# Designing a minibinder for a ribonuclease P protein

The target is the protein component of ribonuclease P from a Myxococcales bacterium, or possibly one domain of it. The binding site is a face of beta strands bearing aromatic, aliphatic and small polar side chains, bordered by arginines and lysines.

Target sequence: MTETFPKAHRLRFRRQFLRVQRRGRRFDGQHMFLFVARDRAKGRRFGFTVSKKVGKAVTRNQVRRRLREVVRMHRSLFPMGFHYVIVARPKAAKTTFQLLKQDLLQIAQRVSS

The starting binder has 87 residues and meets this face with two helices: NKDDEDDDDDEEIKKILKKIIKFQRKHLEKIIEILLEAIFKLLDIVEKNPGSKAAKIADKIINKLLVIISHLIYKIDYLDYLESLLD

This is the structural model for those sequences.
């Protein structure tokens, strides 16, 4: 599910950009890291990014799908009011879904604490 | 009562806008990849030199690059929304 803001304005984007620069926090895991920034719209958004260092397109799409699925199954563990950027590490291509899930969920618990 | 010339003009405009959106999206994705490459190089510094001054500086730069990536992801989402309006 992708959340969008059809009424977003250029001035509002600039203000959000400045706030994210000053308030972002990074949580590091074995297979990914999670960047968390305050969302002025008080919603909840997820971005998934997988570098070409992870592998070829098929591999990158698989990793992206797996991370998206973990978030979909466990959205309630990610507090409202923030946007989340999940960045896959190259190791993410060589692990199981279960280990990837456990890693991300441990990170999510640190965010909500 | 239908005006075929207006309909043809509307479809041509939609095609042009879709091409512009696709070009911009590709450009933003390329920027994100460049930033990710920099992030991974900086992460090597942080992980190999924990607690050092170099690691602290690298860590701050990583966070700033992630802020930029977050903004670029927002722009891509907005471009996808605009493209959906052309259907």
């Amino acid at each position: 599910m992708t959340e969008t803001f059809p009424k977003a304005h250029r001035l509002r984007f600039r203000r959000q950009f400045l706030r994210v620069q000053r308030r972002g926090r990074r949580f590091d895991g074995q297979h990914m890291f999670l960047f968390v920034a305050r969302d002025r719209a008080k919603g909840r958004r997820f971005g998934f990014t997988v570098s070409k260092k992870v592998g070829k397109a098929v591999t990158r799409n698989q990793v992206r799908r797996r991370l998206r699925e973990v978030v979909r199954m466990h959205r309630s563990l990610f507090p409202m009011g923030f946007h989340y950027v999940i960045v896959a590490r190259p190791k993410a291509a060589k692990t199981t879904f279960q280990l990837l899930k456990q890693d991300l969920l441990q990170i999510a618990q640190r965010v909500s604490s | 009562n239908k005006d075929d010339e207006d309909d043809d003009d509307d479809e041509e405009i939609k095609k042009i806008l879709k091409k512009i959106i696709k070009f911009q999206r590709k450009h933003l994705e390329k920027i994100i990849e460049i930033l990710l490459e920099a992030i991974f190089k900086l992460l090597d510094i942080v992980e190999k030199n924990p607690g050092s001054k170099a690691a602290k500086i690298a860590d701050k730069i990583i966070n700033k690059l992630l802020v930029i990536i977050s903004h670029l992801i927002y722009k891509i989402d907005y471009l996808d929304y605009l493209e959906s309006l052309l259907d």

All structures here are computed, as is every verdict on whether binding rises, falls or holds; nothing is measured. Each trial mutates the best binder so far, called the incumbent, and is compared with it.

## The strand face and its charged rim

Q: What is the predicted binding outcome of Asn63Asp, in the second helix?

A: A reduction. The hydrogen bond to target Arg26 becomes a salt bridge, but binder Val67 loses contact with target Val20 and Gln21. Binder Asp59 already pairs with that arginine, so a second acid may add little.

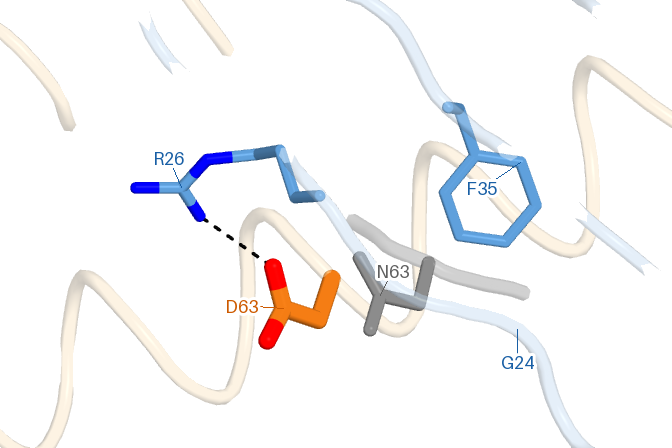
Asn63Asp near target Arg26 and Phe35, with the old side chain gray, the new one orange and target residues blue. Here and below, any dashes link polar atoms that lie close in one sampled model; the text follows the consensus of the predictions, so the two can differ.

Q: Does Leu36Ile, in the first helix, make this a better binder in the model?

A: No, a much worse one. Isoleucine keeps leucine's contacts with target Thr49 and Ser51 and adds Val87, while binder Glu33 trades a backbone hydrogen bond to target Lys52 for a salt bridge. These changes do not explain so large a drop.

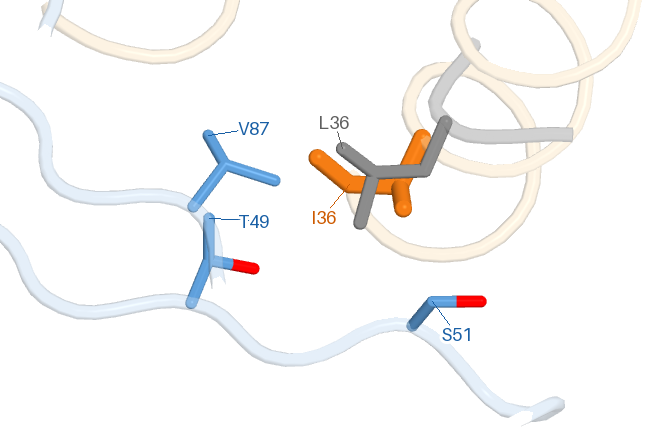
Leu36Ile beside target Thr49, Ser51 and Val87.

Q: Is predicted binding diminished in the variant with Glu33Arg and Tyr74Arg, one in each helix?

A: Yes, greatly, and no reliable bound arrangement emerges. In the incumbent, Glu33 hydrogen-bonds to target Ser51 and the Lys52 backbone, and Tyr74 rests against target Arg45. Both new arginines would face positive charges, so repulsion is plausible, though neither can be blamed individually.

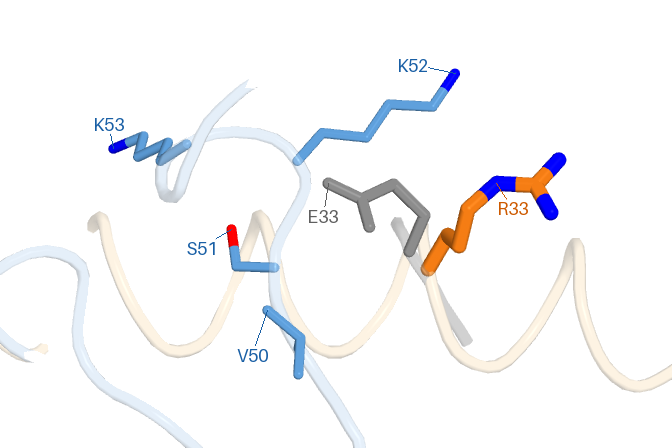
Glu33Arg near target Ser51, Lys52 and Lys53.

Q: Is the variant with Asp59Trp and Leu66His, both in the second helix, a stronger predicted binder than the incumbent?

A: No, far weaker, and its placement is uncertain. The pair removes a salt bridge to target Arg26 and puts a polar ring where leucine nestles against target Arg26, Phe33 and Phe35. Either change could be responsible.

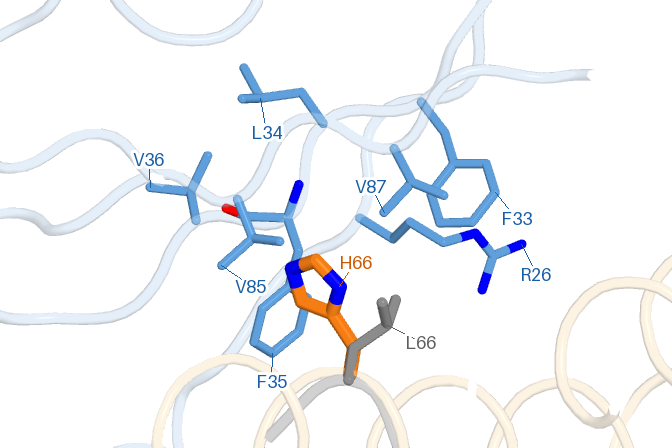
Leu66His near target Arg26, Phe33 and Phe35, with the variant overlaid on the earlier design's pose.

Q: Does Leu43Ile, in the first helix, make the modelled association less stable?

A: No, stability is about the same. Both side chains lie against target Phe33, which seems to accept either hydrophobic shape. The incumbent stays.

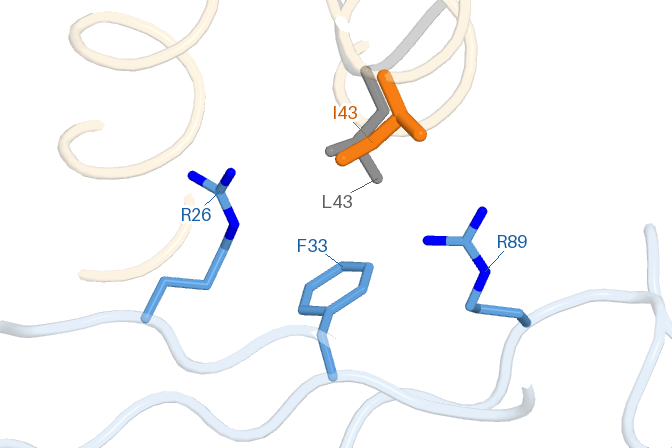
Leu43Ile near target Arg26, Phe33 and Arg89.

Q: Say we engineer Ile39Trp into the first helix. Predicted gain, loss, or no real change?

A: A large loss, with no dependable model of the complex. Isoleucine sits against target Phe33, and tryptophan's double ring may be too bulky for that space.

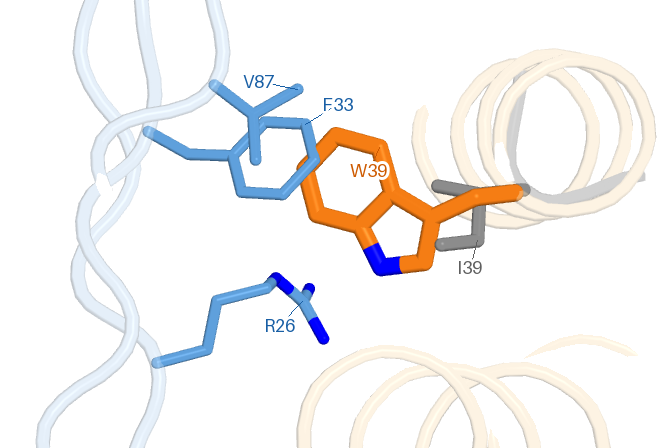
Ile39Trp near target Phe33 and Val87, superimposed on the earlier design's pose.

Q: What is the predicted binding outcome of Leu36Val?

A: A reduction. The shorter valine still touches target Ser51 but no longer reaches Thr49. Since isoleucine reaches it and also fares poorly, length cannot be the whole story. Both branch at the beta carbon, which may suit this helical position less well than leucine's shape.

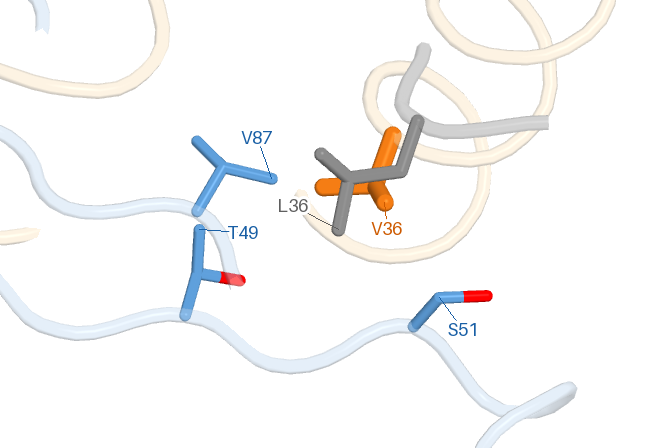
Leu36Val beside target Thr49, Ser51 and Val87.

## The second helix and the patch around target Pro90

Q: Does Ile73Gln, in the second helix, make this a better binder in the model?

A: Yes, it does, and this variant becomes the incumbent. Glutamine keeps isoleucine's contacts with target Gly47 and Val85 and adds a hydrogen bond to His83. Nearby, binder Tyr74 gains a hydrogen bond to target Asp39, and binder Asp77 a salt bridge to target Arg45, though Val67 leaves target Val20 and Gln21. A side chain without beta branching may let this end of the helix settle better.

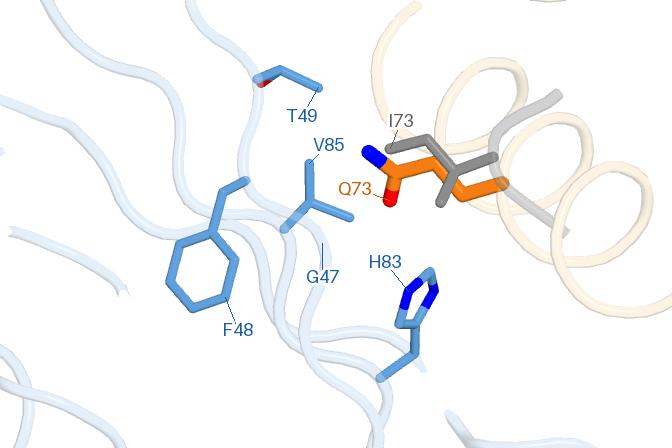
Ile73Gln among target Gly47, His83 and Val85.

Q: Is predicted binding diminished in the Phe40Asn variant, altered in the first helix?

A: Yes, severely, and the binder cannot be placed with confidence. The phenylalanine ring lies against target Lys53, Arg89 and Pro90. Proline and the carbon stems of those basic residues offer a nonpolar surface that a small amide probably cannot cover.

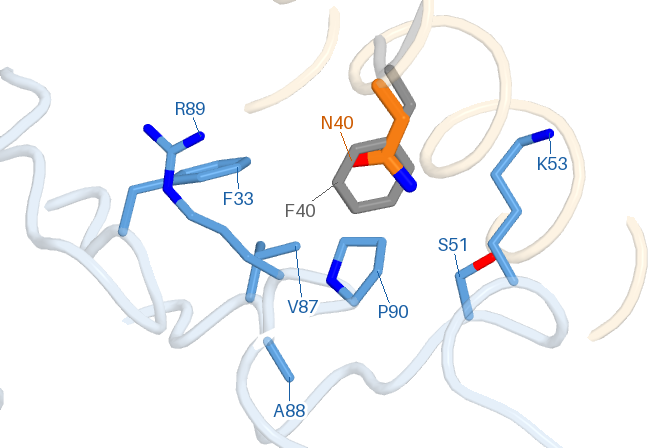
Phe40Asn near target Lys53, Arg89 and Pro90, laid over the earlier design's pose.

Q: Is the Ile69Val variant, altered in the second helix, a stronger predicted binder than the incumbent?

A: No, equivalent, so it is not kept. Either side chain only grazes target Thr49 and Val85, which suggests the missing carbon contributes little.

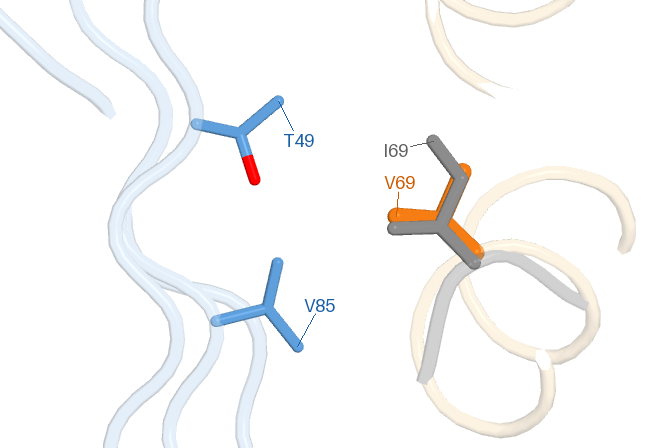
Ile69Val near target Thr49 and Val85.

Q: Does His71Glu, also in the second helix, make the modelled association less stable?

A: No, stability is about the same, and histidine stays. A glancing contact with target Arg40 becomes a salt bridge. Charge pairs at an interface's edge compete with water, which may be why this one brings no benefit.

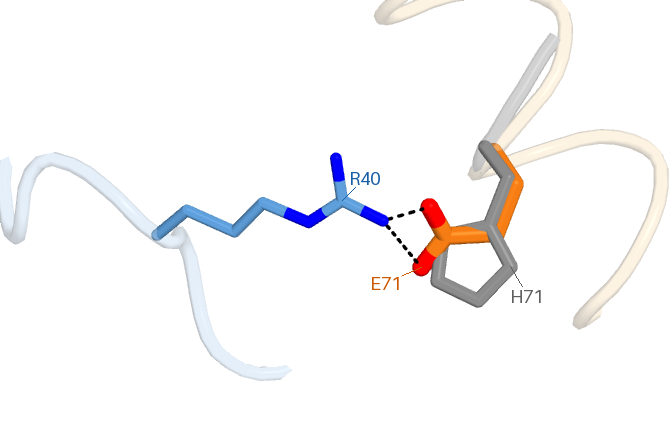
His71Glu beside target Arg40.

Q: Say we engineer Leu66Ala into the binder. Predicted gain, loss, or no real change?

A: A large loss, leaving no trustworthy bound arrangement. Alanine's lone methyl is unlikely to fill the space leucine occupies against target Arg26, Phe33 and Phe35. This single mutation points to Leu66 as a hydrophobic anchor.

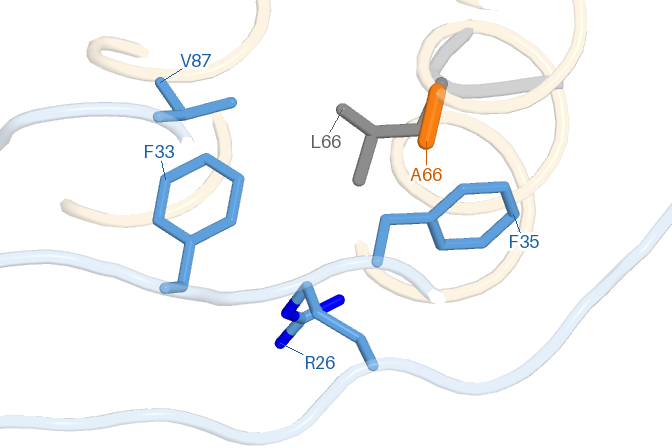
Leu66Ala near target Arg26, Phe33 and Phe35, overlaid on the earlier design's pose.

## Around the interface and toward target Arg45

Q: What is the predicted binding outcome of Leu17Tyr with Ile20Asp, both in the first helix?

A: No meaningful shift, and neither is carried forward. These positions make no lasting contact with the target before or after, which likely explains the tolerance.

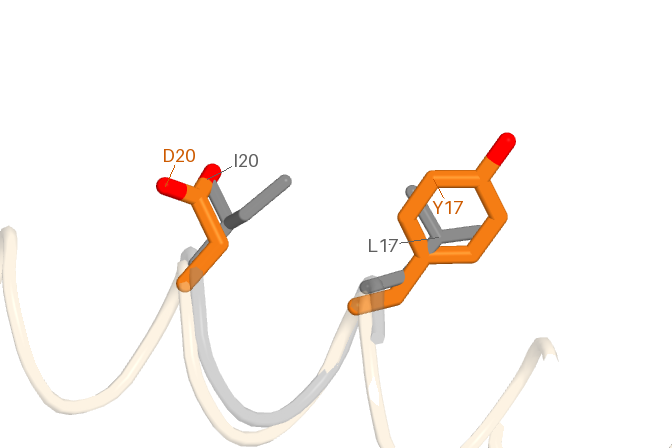
Leu17Tyr and Ile20Asp, with no target residue close enough to draw.

Q: Does Ile62Val, in the second helix, make this a better binder in the model?

A: No, it is no different, and isoleucine stays. Valine still leans on target Arg26, so the smaller side chain seems sufficient. Binder Glu47 loses its salt bridge to target Arg89 without evident cost.

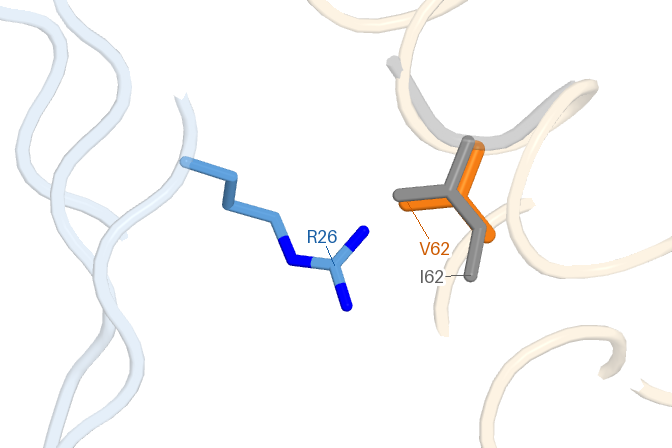
Ile62Val against target Arg26.

Q: Is predicted binding diminished in the variant with Glu33Asp and Leu66Ala?

A: Yes, greatly, and the binder shifts on the target. Asp33 loses glutamate's hydrogen bonds and touches only target Lys52, while Ala66 retains only target Phe35. Binder Phe40 also leaves its patch. Leu66Ala is very damaging alone, so aspartate's share is unknown.

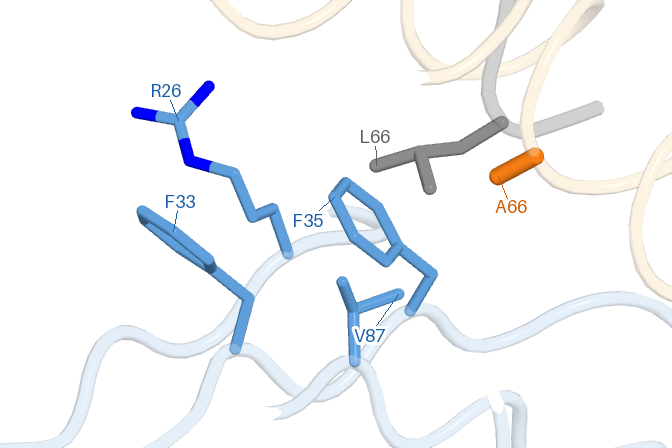
Leu66Ala near target Arg26, Phe33, Phe35 and Val87.

Q: Is the Glu33Val variant a stronger predicted binder than the incumbent?

A: No, weaker. Valine still touches target Lys52, but cannot make glutamate's hydrogen bonds to Ser51 and the Lys52 backbone. This rim appears to prefer a long hydrogen-bond acceptor.

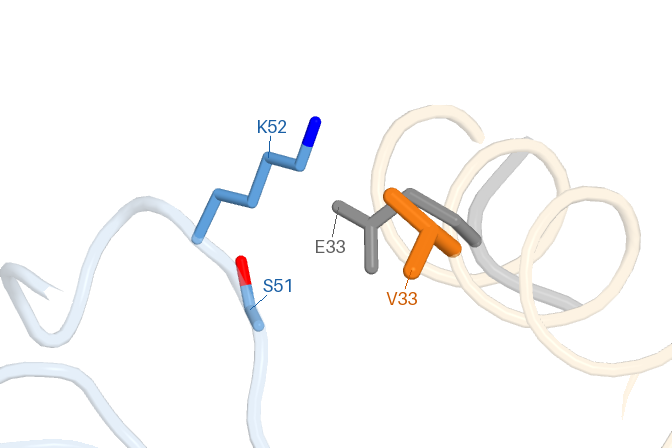
Glu33Val beside target Ser51 and Lys52.

Q: Does Asp77Glu, in the second helix, make the modelled association less stable?

A: No, stability is about the same, and aspartate stays. Both acids form a salt bridge with target Arg45. The longer glutamate also lies against it, to no apparent advantage.

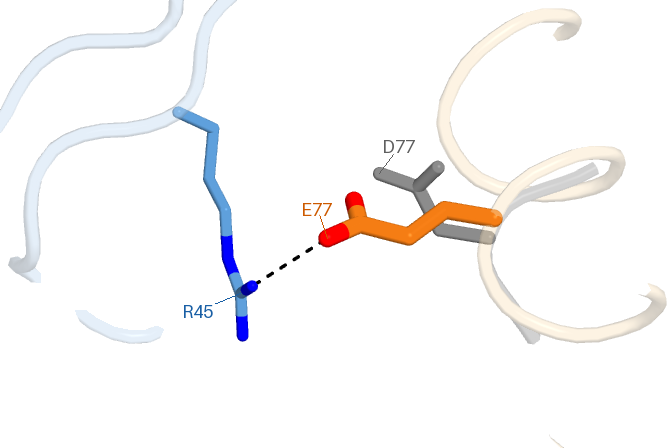
Asp77Glu beside target Arg45.

Q: Say we engineer Phe40Asp into the binder. Predicted gain, loss, or no real change?

A: A large loss. Aspartate hydrogen-bonds to target Ser51 and touches Lys53, but gives up Arg89 and Pro90, and binder Glu33 loses its hydrogen bond to the target Lys52 backbone. As with asparagine, a small polar group seems no substitute for the ring, even with a complementary charge.

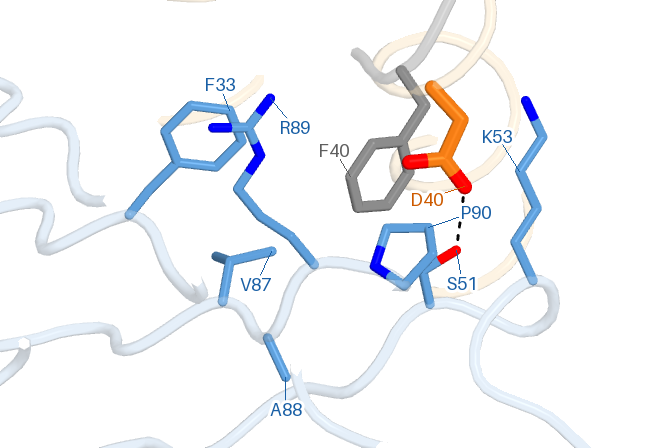
Phe40Asp near target Ser51, Lys53, Arg89 and Pro90.

Q: What is the predicted binding outcome of Gln73Leu with Tyr74Leu?

A: An improvement, and the pair becomes the incumbent. Leu73 stays against target Gly47 and Val85, and Leu74 against target Arg45 and His83. The hydrogen bonds from these positions to target His83 and Asp39 vanish, as does binder Asp77's salt bridge, so none appears essential. Leucine favors helices and may fit more snugly, but the contacts do not explain the gain, and neither mutation can be credited alone.

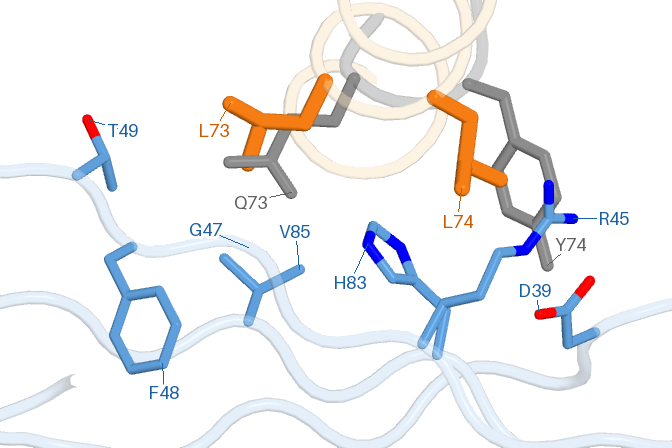
Gln73Leu and Tyr74Leu near target Arg45, Gly47, His83 and Val85.

## The whole interface

The best design overall differs from the start by Ile73Leu and Tyr74Leu. It is predicted to bind far better, with a confidently modelled interface.

Final sequence: NKDDEDDDDDEEIKKILKKIIKFQRKHLEKIIEILLEAIFKLLDIVEKNPGSKAAKIADKIINKLLVIISHLLLKIDYLDYLESLLD

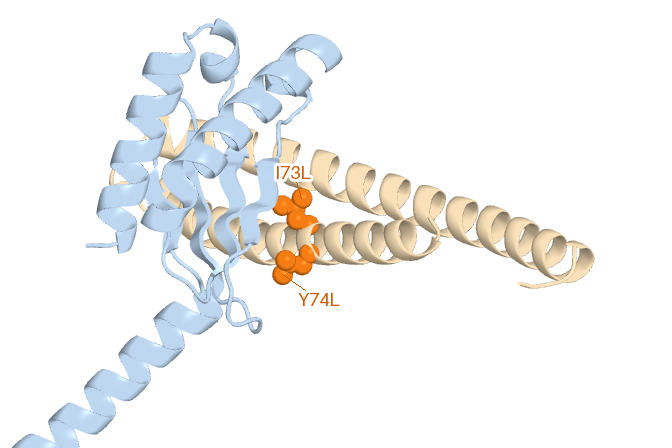
The final complex, with the target pale blue, the binder pale orange and side chains that differ from the start as orange spheres.

The predictions favor three hydrophobic anchors on the binder: Leu66 against target Arg26, Phe33 and Phe35, Phe40 against target Arg89 and Pro90, and Leu36 against target Thr49 and Ser51. They also favor the leucine pair at binder positions 73 and 74, covering target Gly47, Val85, Arg45 and His83. At the rim, they favor glutamate at position 33 beside target Ser51 and Lys52, and neutral Asn63 alongside Asp59 at target Arg26.

Conservative swaps at binder positions 43, 62, 69 and 77 are predicted to matter little. The predictions argue against alanine at 66, small polar residues at 40, beta branching at 36, tryptophan at 39, and arginines together at 33 and 74. Although this target is rich in positive charge, they favor well-fitted nonpolar side chains over simply adding salt bridges.